A histidine on one helix of the target, a Myb/SANT-like domain-containing protein from Rhododendron, sits among the residues gripped by this nanobody, which uses both CDR2 and CDR3 to reach it. All structures and outcomes here are computed predictions, untested by experiment.

Target: MASKIWSEAEESQLLSALTSTIQSPMWNAEQGTFNPSYVNYLQGLMAVEFPDAPIEDFHIKTKITSWKQTCKIIMNLIHAPGFDWDPTRHEVVAKDDVWVAYLQDHPQAKMAKGVQFPQFNDWCLCFVRPNP

Starting nanobody: QVKLQESGGGLVQPGESLTLSCAVSVRLFSSYIMGWYRQAPGKQREMVASILTRNLTIYLDSVKGRFTVSRDNTKNTVKLQMNSLKPEDTAIYYCNAIDIRGDDFLFYWGQGTQVTVSS

A model of the two together, with the target as the first chain:
């Protein structure tokens, strides 16, 4: 219902918590992707760290979905001809004509052009996992 | 059909090095995320190294600085250079390929190669 504006501190904490939880043997044995109990667990962790800014399950679920979608877009880009990843700038790089050609068929990838993604390595760690 | 064949495992002493190799039988090898996972007895399989592109690698924290993953997109091979091996590195090592082109990621596995670091 109401959208949430995430602070950098909130995003960093959620990603840290997610990374910890996904790599836990207990969670990996029961969870491979988004599970409602998993999100509720993260909500509990976030409530401890940010008691004055209530973060609900649906805020967390929406943020994780957005990260996963962005991660997939970047992965598709860096595997396409003419594209590369700059690990220092955390940015997808290509010549302008390569971008123009790619965006004709993949308009949603425009969100990644000229944008830095310092969290991308963590997204890969969290979202590129075999299903148990 | 994606086929992966590991080689290079063996028995070594602590501090020694091994190079694992994986031959991959696919079309469009460069479109796959490649990696190495390992599984010690009684433990869950864990990612050791992932190479998304030649310039983008991700490592398990405990192997950073000791292990290096690389790929040769012309020979369809992936290698894991393992230096400063420790008894804790003892495991079956699996080559892994991930097809990301569809809506879901599709994971493919080799049969594994044993690495044993004696105490």
């Amino acid at each position: 219902m109401a959208s949430k504006i995430w602070s950098e501190a909130e995003e960093s904490q959620l990603l840290s918590a997610l990374t910890s939880t996904i790599q836990s043997p207990m969670w990996n044995a029961e969870q491979g992707t988004f599970n409602p109990s998993y999100v509720n667990y993260l909500q509990g962790l976030m409530a401890v760290e940010f008691p004055d800014a209530p973060i609900e399950d649906f805020h967390i679920k929406t943020k994780i979905t957005s990260w996963k979608q962005t991660c997939k877009i970047i992965m598709n880009l860096i595997h396409a001809p003419g594209f590369d990843w700059d690990p220092t700038r955390h940015e997808v790089v290509a010549k302008d004509d390569v971008w123009v050609a790619y965006l004709q068929d993949h308009p949603q990838a425009k969100m990644a052009k000229g944008v830095q993604f310092p969290q991308f390595n963590d997204w890969c760690l969290c979202f590129v996992r075999p299903n148990p | 059909q994606v086929k992966l064949q590991e080689s290079g495992g063996g028995l070594v002493q602590p501090g020694e090095s091994l190079t694992l190799s994986c031959a991959v039988s696919v079309r469009l090898f460069s479109s796959y995320i490649m990696g190495w996972y390992r599984q010690a007895p009684g433990k869950q399989r864990e990612m050791v190294a992932s190479i998304l592109t030649r310039n983008l690698t991700i490592y398990l924290d405990s192997v950073k600085g000791r292990f290096t993953v690389s790929r040769d997109n012309t020979k369809n091979t992936v290698k894991l250079q393992m230096n400063s091996l420790k008894p804790e590195d003892t495991a079956i090592y699996y080559c892994n390929a991930i097809d990301i082109r569809g809506d879901d990621f599709l994971f493919y596995w080799g049969q594994g190669t044993q690495v044993t670091v004696s105490s």

Numbering runs sequentially along each chain, without an antibody numbering scheme. Mutations are always in the binder. CDR3 spans the target's helical K72, M75 and H79 and its V128–P130 loop, while CDR2 reaches from that helix to the target's D84, W85 and F120.

## Variant 1: F107H

Carrying F107H, the predicted complex appears far less stable than the starting one. In CDR3, F107 lies against the target's V128, R129 and P130; with histidine, no reliable pose emerges. A smaller, polar ring probably suits this largely nonpolar surface poorly.

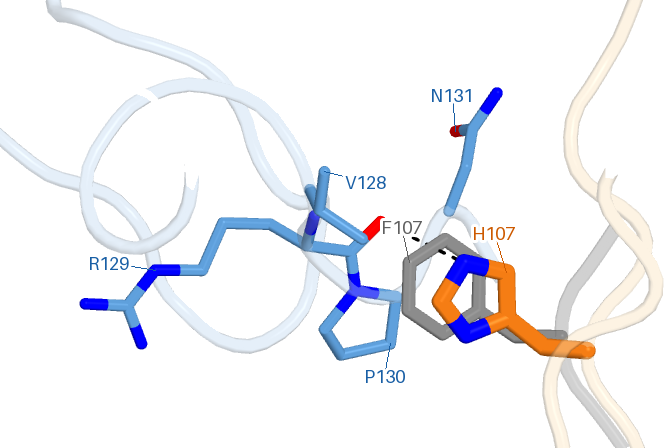
F107H beside target V128, R129 and P130, with the old side chain gray, the new one orange and target residues blue. The close-ups each come from a single predicted structure, whose polar contacts are dashed; only those that persist from model to model count as bonds in the text.

## Variant 2: L56E and F105Y

With L56E and F105Y, the binder is expected to bind far less tightly. L56 in CDR2 rests on target W85 and F120, and F105 in CDR3 on target K72, M75 and V128. The variant has no trustworthy pose. A charge against two aromatic rings could be costly, but neither mutation is isolated.

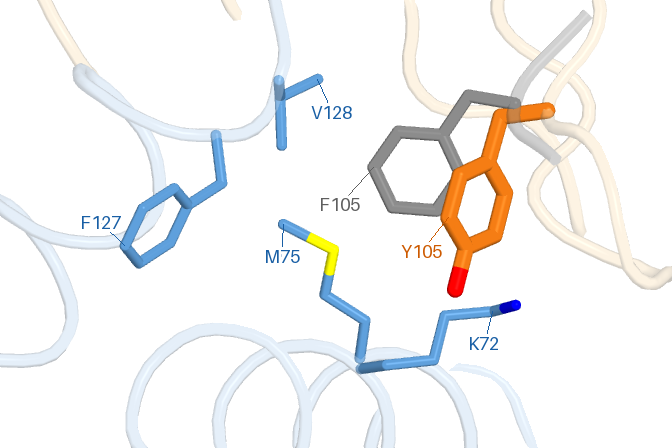
F105Y, overlaid on the earlier pose, near target K72, M75 and V128.

## Variant 3: I100S

I100S raises predicted affinity and becomes the running best. Serine keeps this CDR3 position's backbone hydrogen bond to target K72 but gives up isoleucine's contacts with target M75 and H79. Binder L52 picks up target I78, while framework residues Y37 and W109 leave target P130. These contacts don't readily explain the gain.

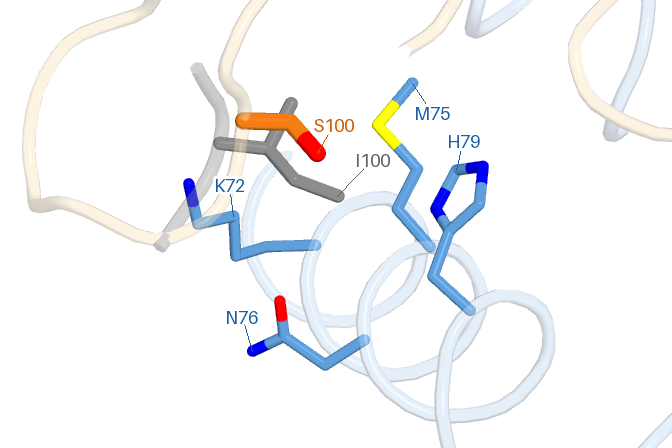
I100S near target K72, M75 and H79.

## Variant 4: T53L and L56W

After T53L and L56W, predicted affinity is much lower. Binder T53 touches target I78, and L56 touches target W85 and F120. With both CDR2 side chains enlarged, no dependable pose remains, perhaps because one or both cause crowding.

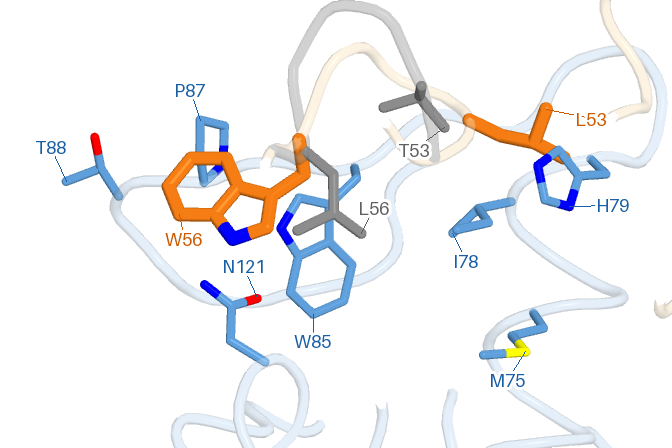
T53L and L56W, overlaid on the earlier pose, near target I78, H79 and W85.

## Variant 5: S100V and F105Y

If S100V and F105Y are applied, binding is predicted to go up, and both join the running best. V100 keeps the backbone bond to target K72 and restores contact with target M75 and H79. Y105 keeps target V128 and trades M75 for K72. Binder L52 moves from target I78 to M75, and W109 regains target P130.

Valine may offer nonpolar contact without isoleucine's bulk, though credit belongs to the pair. Since tyrosine is tolerated here, L56E looks the likelier problem in variant 2.

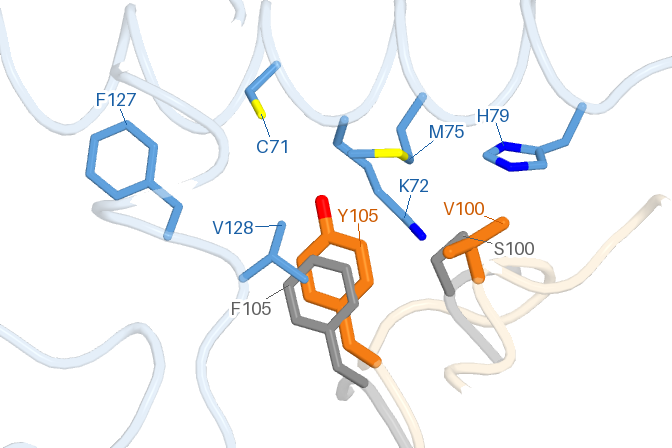
S100V and F105Y near target K72, M75, H79 and V128.

## Variant 6: L52F

For L52F, the predicted verdict is unfavorable. L52 in CDR2 touches target M75 and makes a backbone hydrogen bond to target H79. Phenylalanine keeps both and adds target C124, so extra contact is no guarantee of improvement. Leucine's shape may simply fit better.

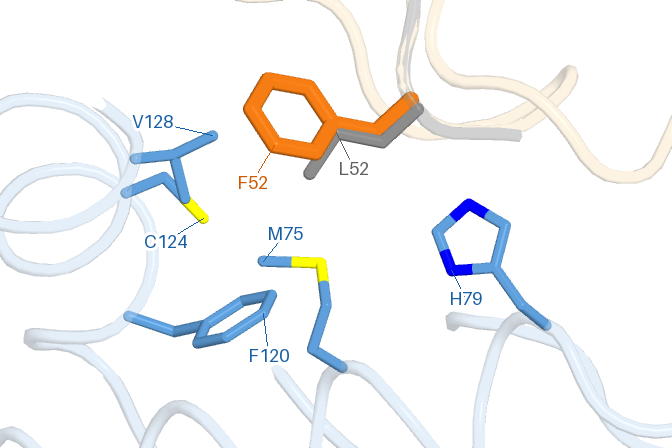
L52F near target M75, H79 and C124.

## Variant 7: G102N and Y105I

Carrying G102N and Y105I, the modelled complex appears far less stable than the running best. The backbone of G102 bonds to target K72, and Y105 lies against target K72 and V128. The variant has no reliable pose. Losing glycine's flexibility, the aromatic ring, or both could unsettle CDR3.

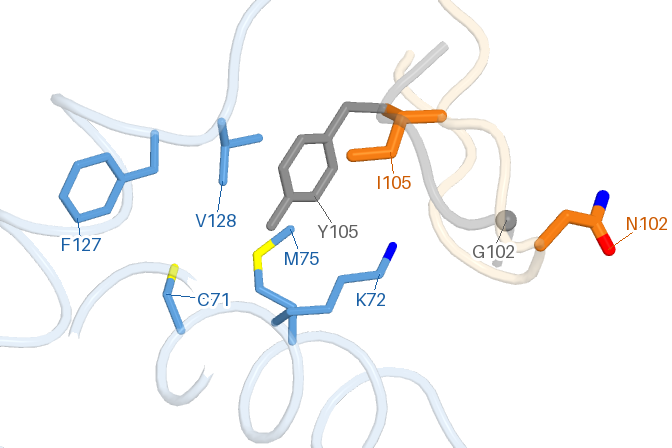
G102N and Y105I near target K72, M75 and V128.

## Variant 8: L52F and R54K

With L52F and R54K, binding is expected to be weaker. F52 retains leucine's contacts and adds target C124 and V128, while neither arginine nor lysine at 54 steadily touches the target. Binder Q44 gains target A29, but I58 loses target L125 and F107 loses target V128. The ring may displace its neighbours, and R54K brings no evident rescue.

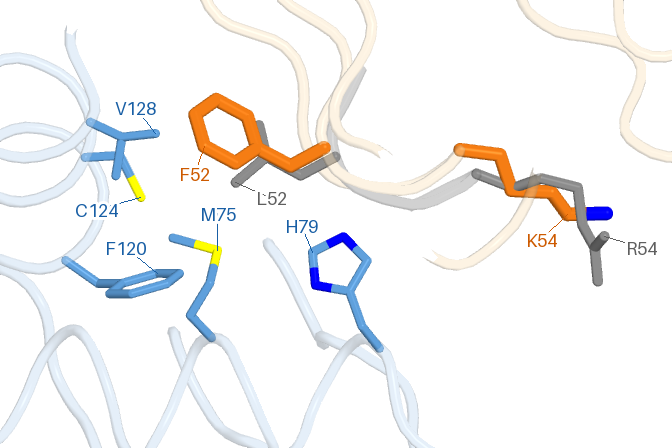
L52F and R54K, with target M75, C124 and V128 drawn.

## Variant 9: D104E

D104E leaves predicted affinity about level with the running best and is not kept. Neither acid at this CDR3 position makes lasting target contact, so an extra methylene presumably matters little.

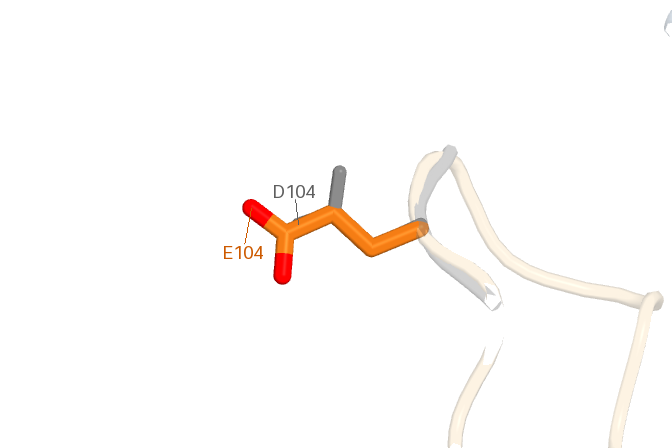
D104E, with no target residue close enough to draw.

## Variant 10: I58V

After I58V, predicted affinity is lower. Both side chains at this CDR2 position touch target N121 and L125. The unchanged partners don't explain the drop, though valine, one carbon shorter, may pack less snugly.

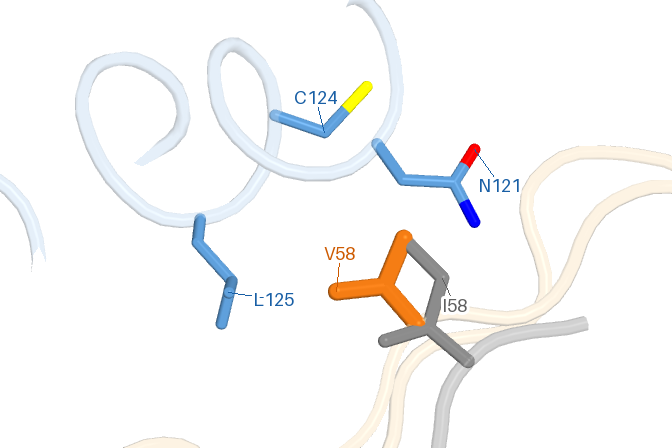
I58V near target N121, C124 and L125.

## Variant 11: F107W

If F107W is applied, binding is predicted to go down. Tryptophan covers target V128, R129 and P130 as phenylalanine does, but binder I98 loses target V128. The larger ring may disturb the packing beside it.

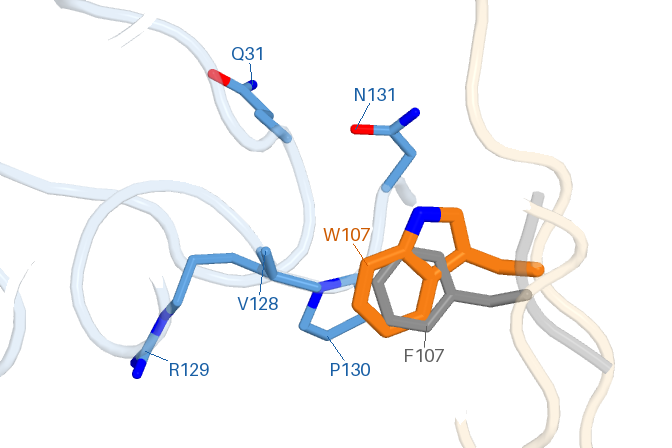
F107W against target V128, R129 and P130.

## Variant 12: L52M and G102V

L52M with G102V gets an unfavorable predicted verdict. M52 keeps target M75 and the bond to H79 and adds C124, while V102 preserves the backbone bond to target K72. However, binder I98 and F107 both lose target V128. Either mutation could be shifting CDR3 on the target's loop.

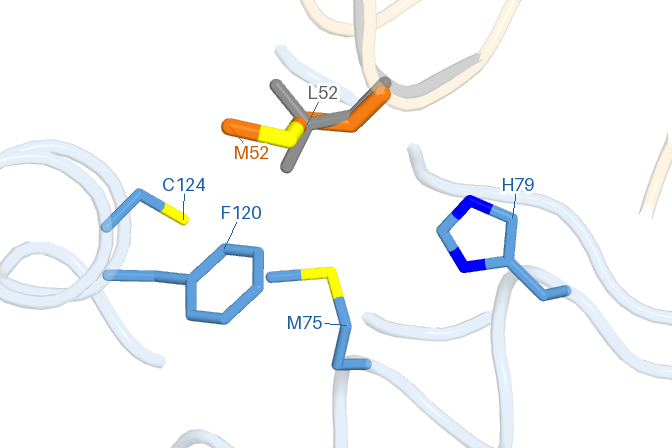
L52M near target M75, H79 and C124.

## Variant 13: S31G and Y105H

Carrying S31G and Y105H, the predicted complex appears much less stable. Position 31 in CDR1 only grazes target H79 either way. H105 loses tyrosine's hold on target K72 and V128, both backbone bonds from V100 and G102 to target K72 disappear, and V100 leaves target M75.

New contacts, binder L52 to target C124 and binder N96 to target P130, don't compensate. Y105H is the likelier cause, though it isn't tested alone.

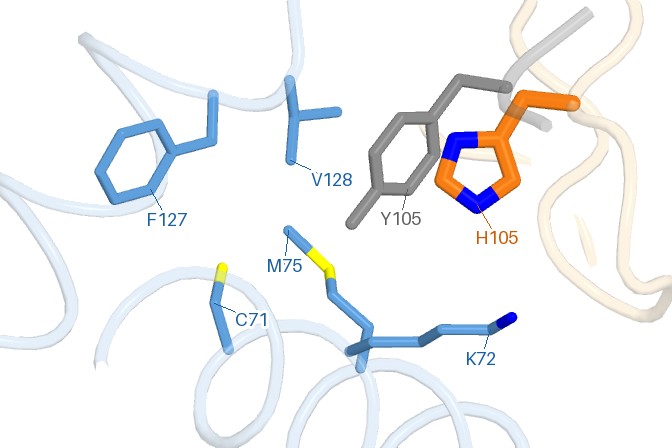
Y105H near target K72, M75 and V128.

## Variant 14: L56H and Y105F

With L56H and Y105F, the binder is expected to bind far less tightly. H56 still touches target W85 and F120 and adds hydrogen bonds to target W85 and N121. F105 keeps tyrosine's partners, target K72 and V128. The contacts don't explain the loss; burying a polar ring may cost more than its bonds repay, and the missing hydroxyl could also matter.

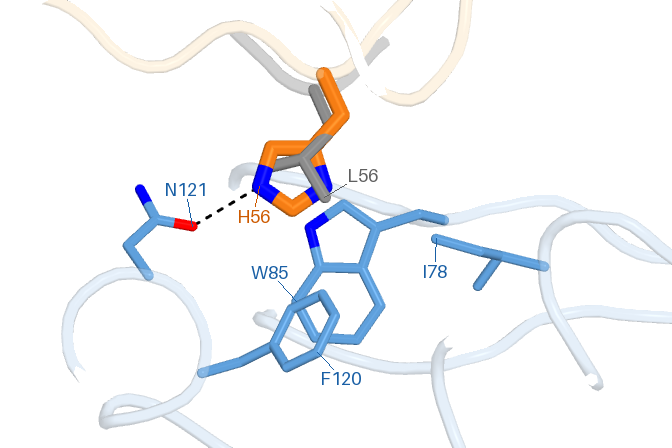
L56H near target W85, F120 and N121.

## Variant 15: F107L

F107L sharply decreases predicted affinity. Leucine keeps only target P130, losing V128 and R129, and binder I98 also leaves target V128. Being hydrophobic is apparently not enough to span this loop.

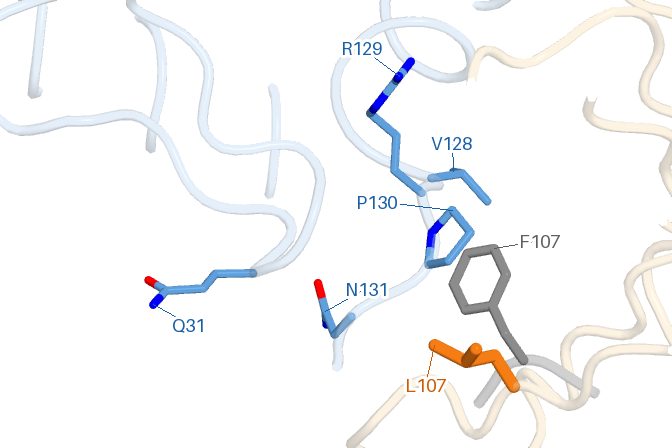
F107L near target V128, R129 and P130.

## Variant 16: Y32S and F107V

After Y32S and F107V, predicted affinity is far lower. S32 in CDR1 loses tyrosine's faint contact with target H79, and V107 reaches only P130 of the three loop residues. Binder V100 loses target M75 and its bond to K72. Binder R54 gains a salt bridge to target D84, and L52 touches target C124, without making up the loss. This resembles F107L, although Y32S may contribute.

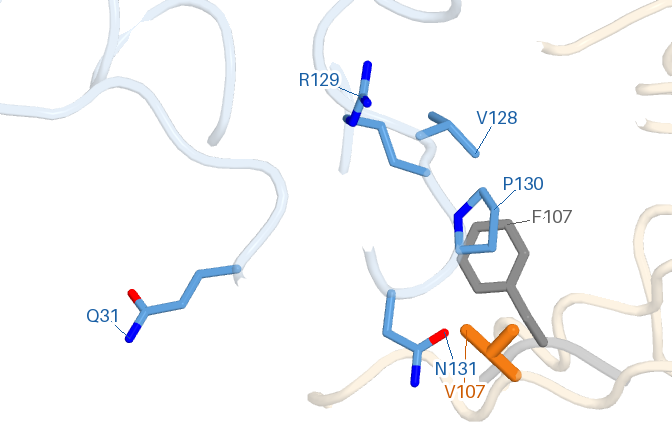
F107V near target V128, R129 and P130.

## Variant 17: Y105F and F107Y

If Y105F and F107Y are applied, binding is predicted to fall steeply. F105 keeps target K72 but swaps V128 for M75. Y107 keeps target R129 and P130 and hydrogen bonds to the R129 backbone, yet loses V128, as does binder I98.

Binder D103 gains a backbone bond to target K72 as V100 loses its own, and I58 leaves target N121. Uncovering target V128 may be the main cost, but the mutations can't be separated.

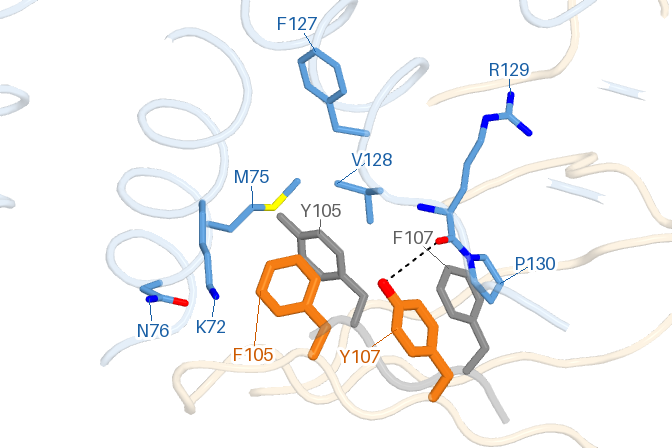
Y105F and F107Y near target K72, M75 and the V128–P130 loop.

## What the target wants

The overall best is variant 5, carrying I100V and F105Y relative to the start. It is predicted to bind far better than the starting nanobody, with moderate confidence in the modelled interface.

Final nanobody: QVKLQESGGGLVQPGESLTLSCAVSVRLFSSYIMGWYRQAPGKQREMVASILTRNLTIYLDSVKGRFTVSRDNTKNTVKLQMNSLKPEDTAIYYCNAIDVRGDDYLFYWGQGTQVTVSS

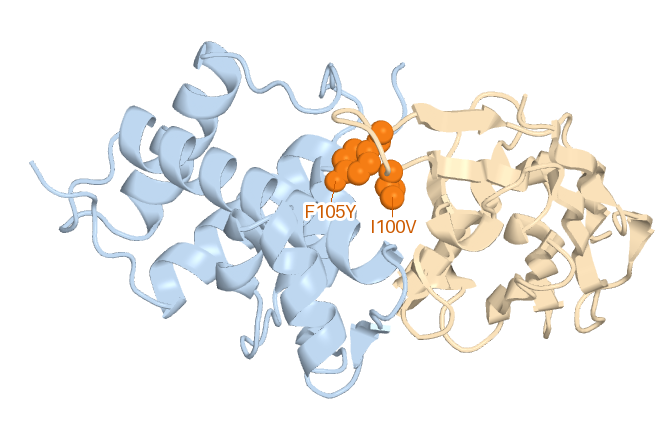
The final complex, with the target pale blue, the binder pale orange and side chains that differ from the start as orange spheres.

The predictions favor phenylalanine at binder position 107, across target V128–P130; smaller, larger and more polar replacements all fare worse, alone or in pairs. Along the target's helix, they favor compact V100 on M75 and H79 together with aromatic Y105 on K72, keeping the backbone bonds from V100 and G102 to K72.

In CDR2, they favor the existing aliphatic side chains: L52 on target M75, L56 on target W85 and F120, and I58 on target N121 and L125. Avoid extra bulk at 52 and shortening at 58 and, more tentatively, polar or bulky residues at 56. Above all, the predictions disfavor new contacts or hydrogen bonds that come at the expense of the hold on target K72 and V128.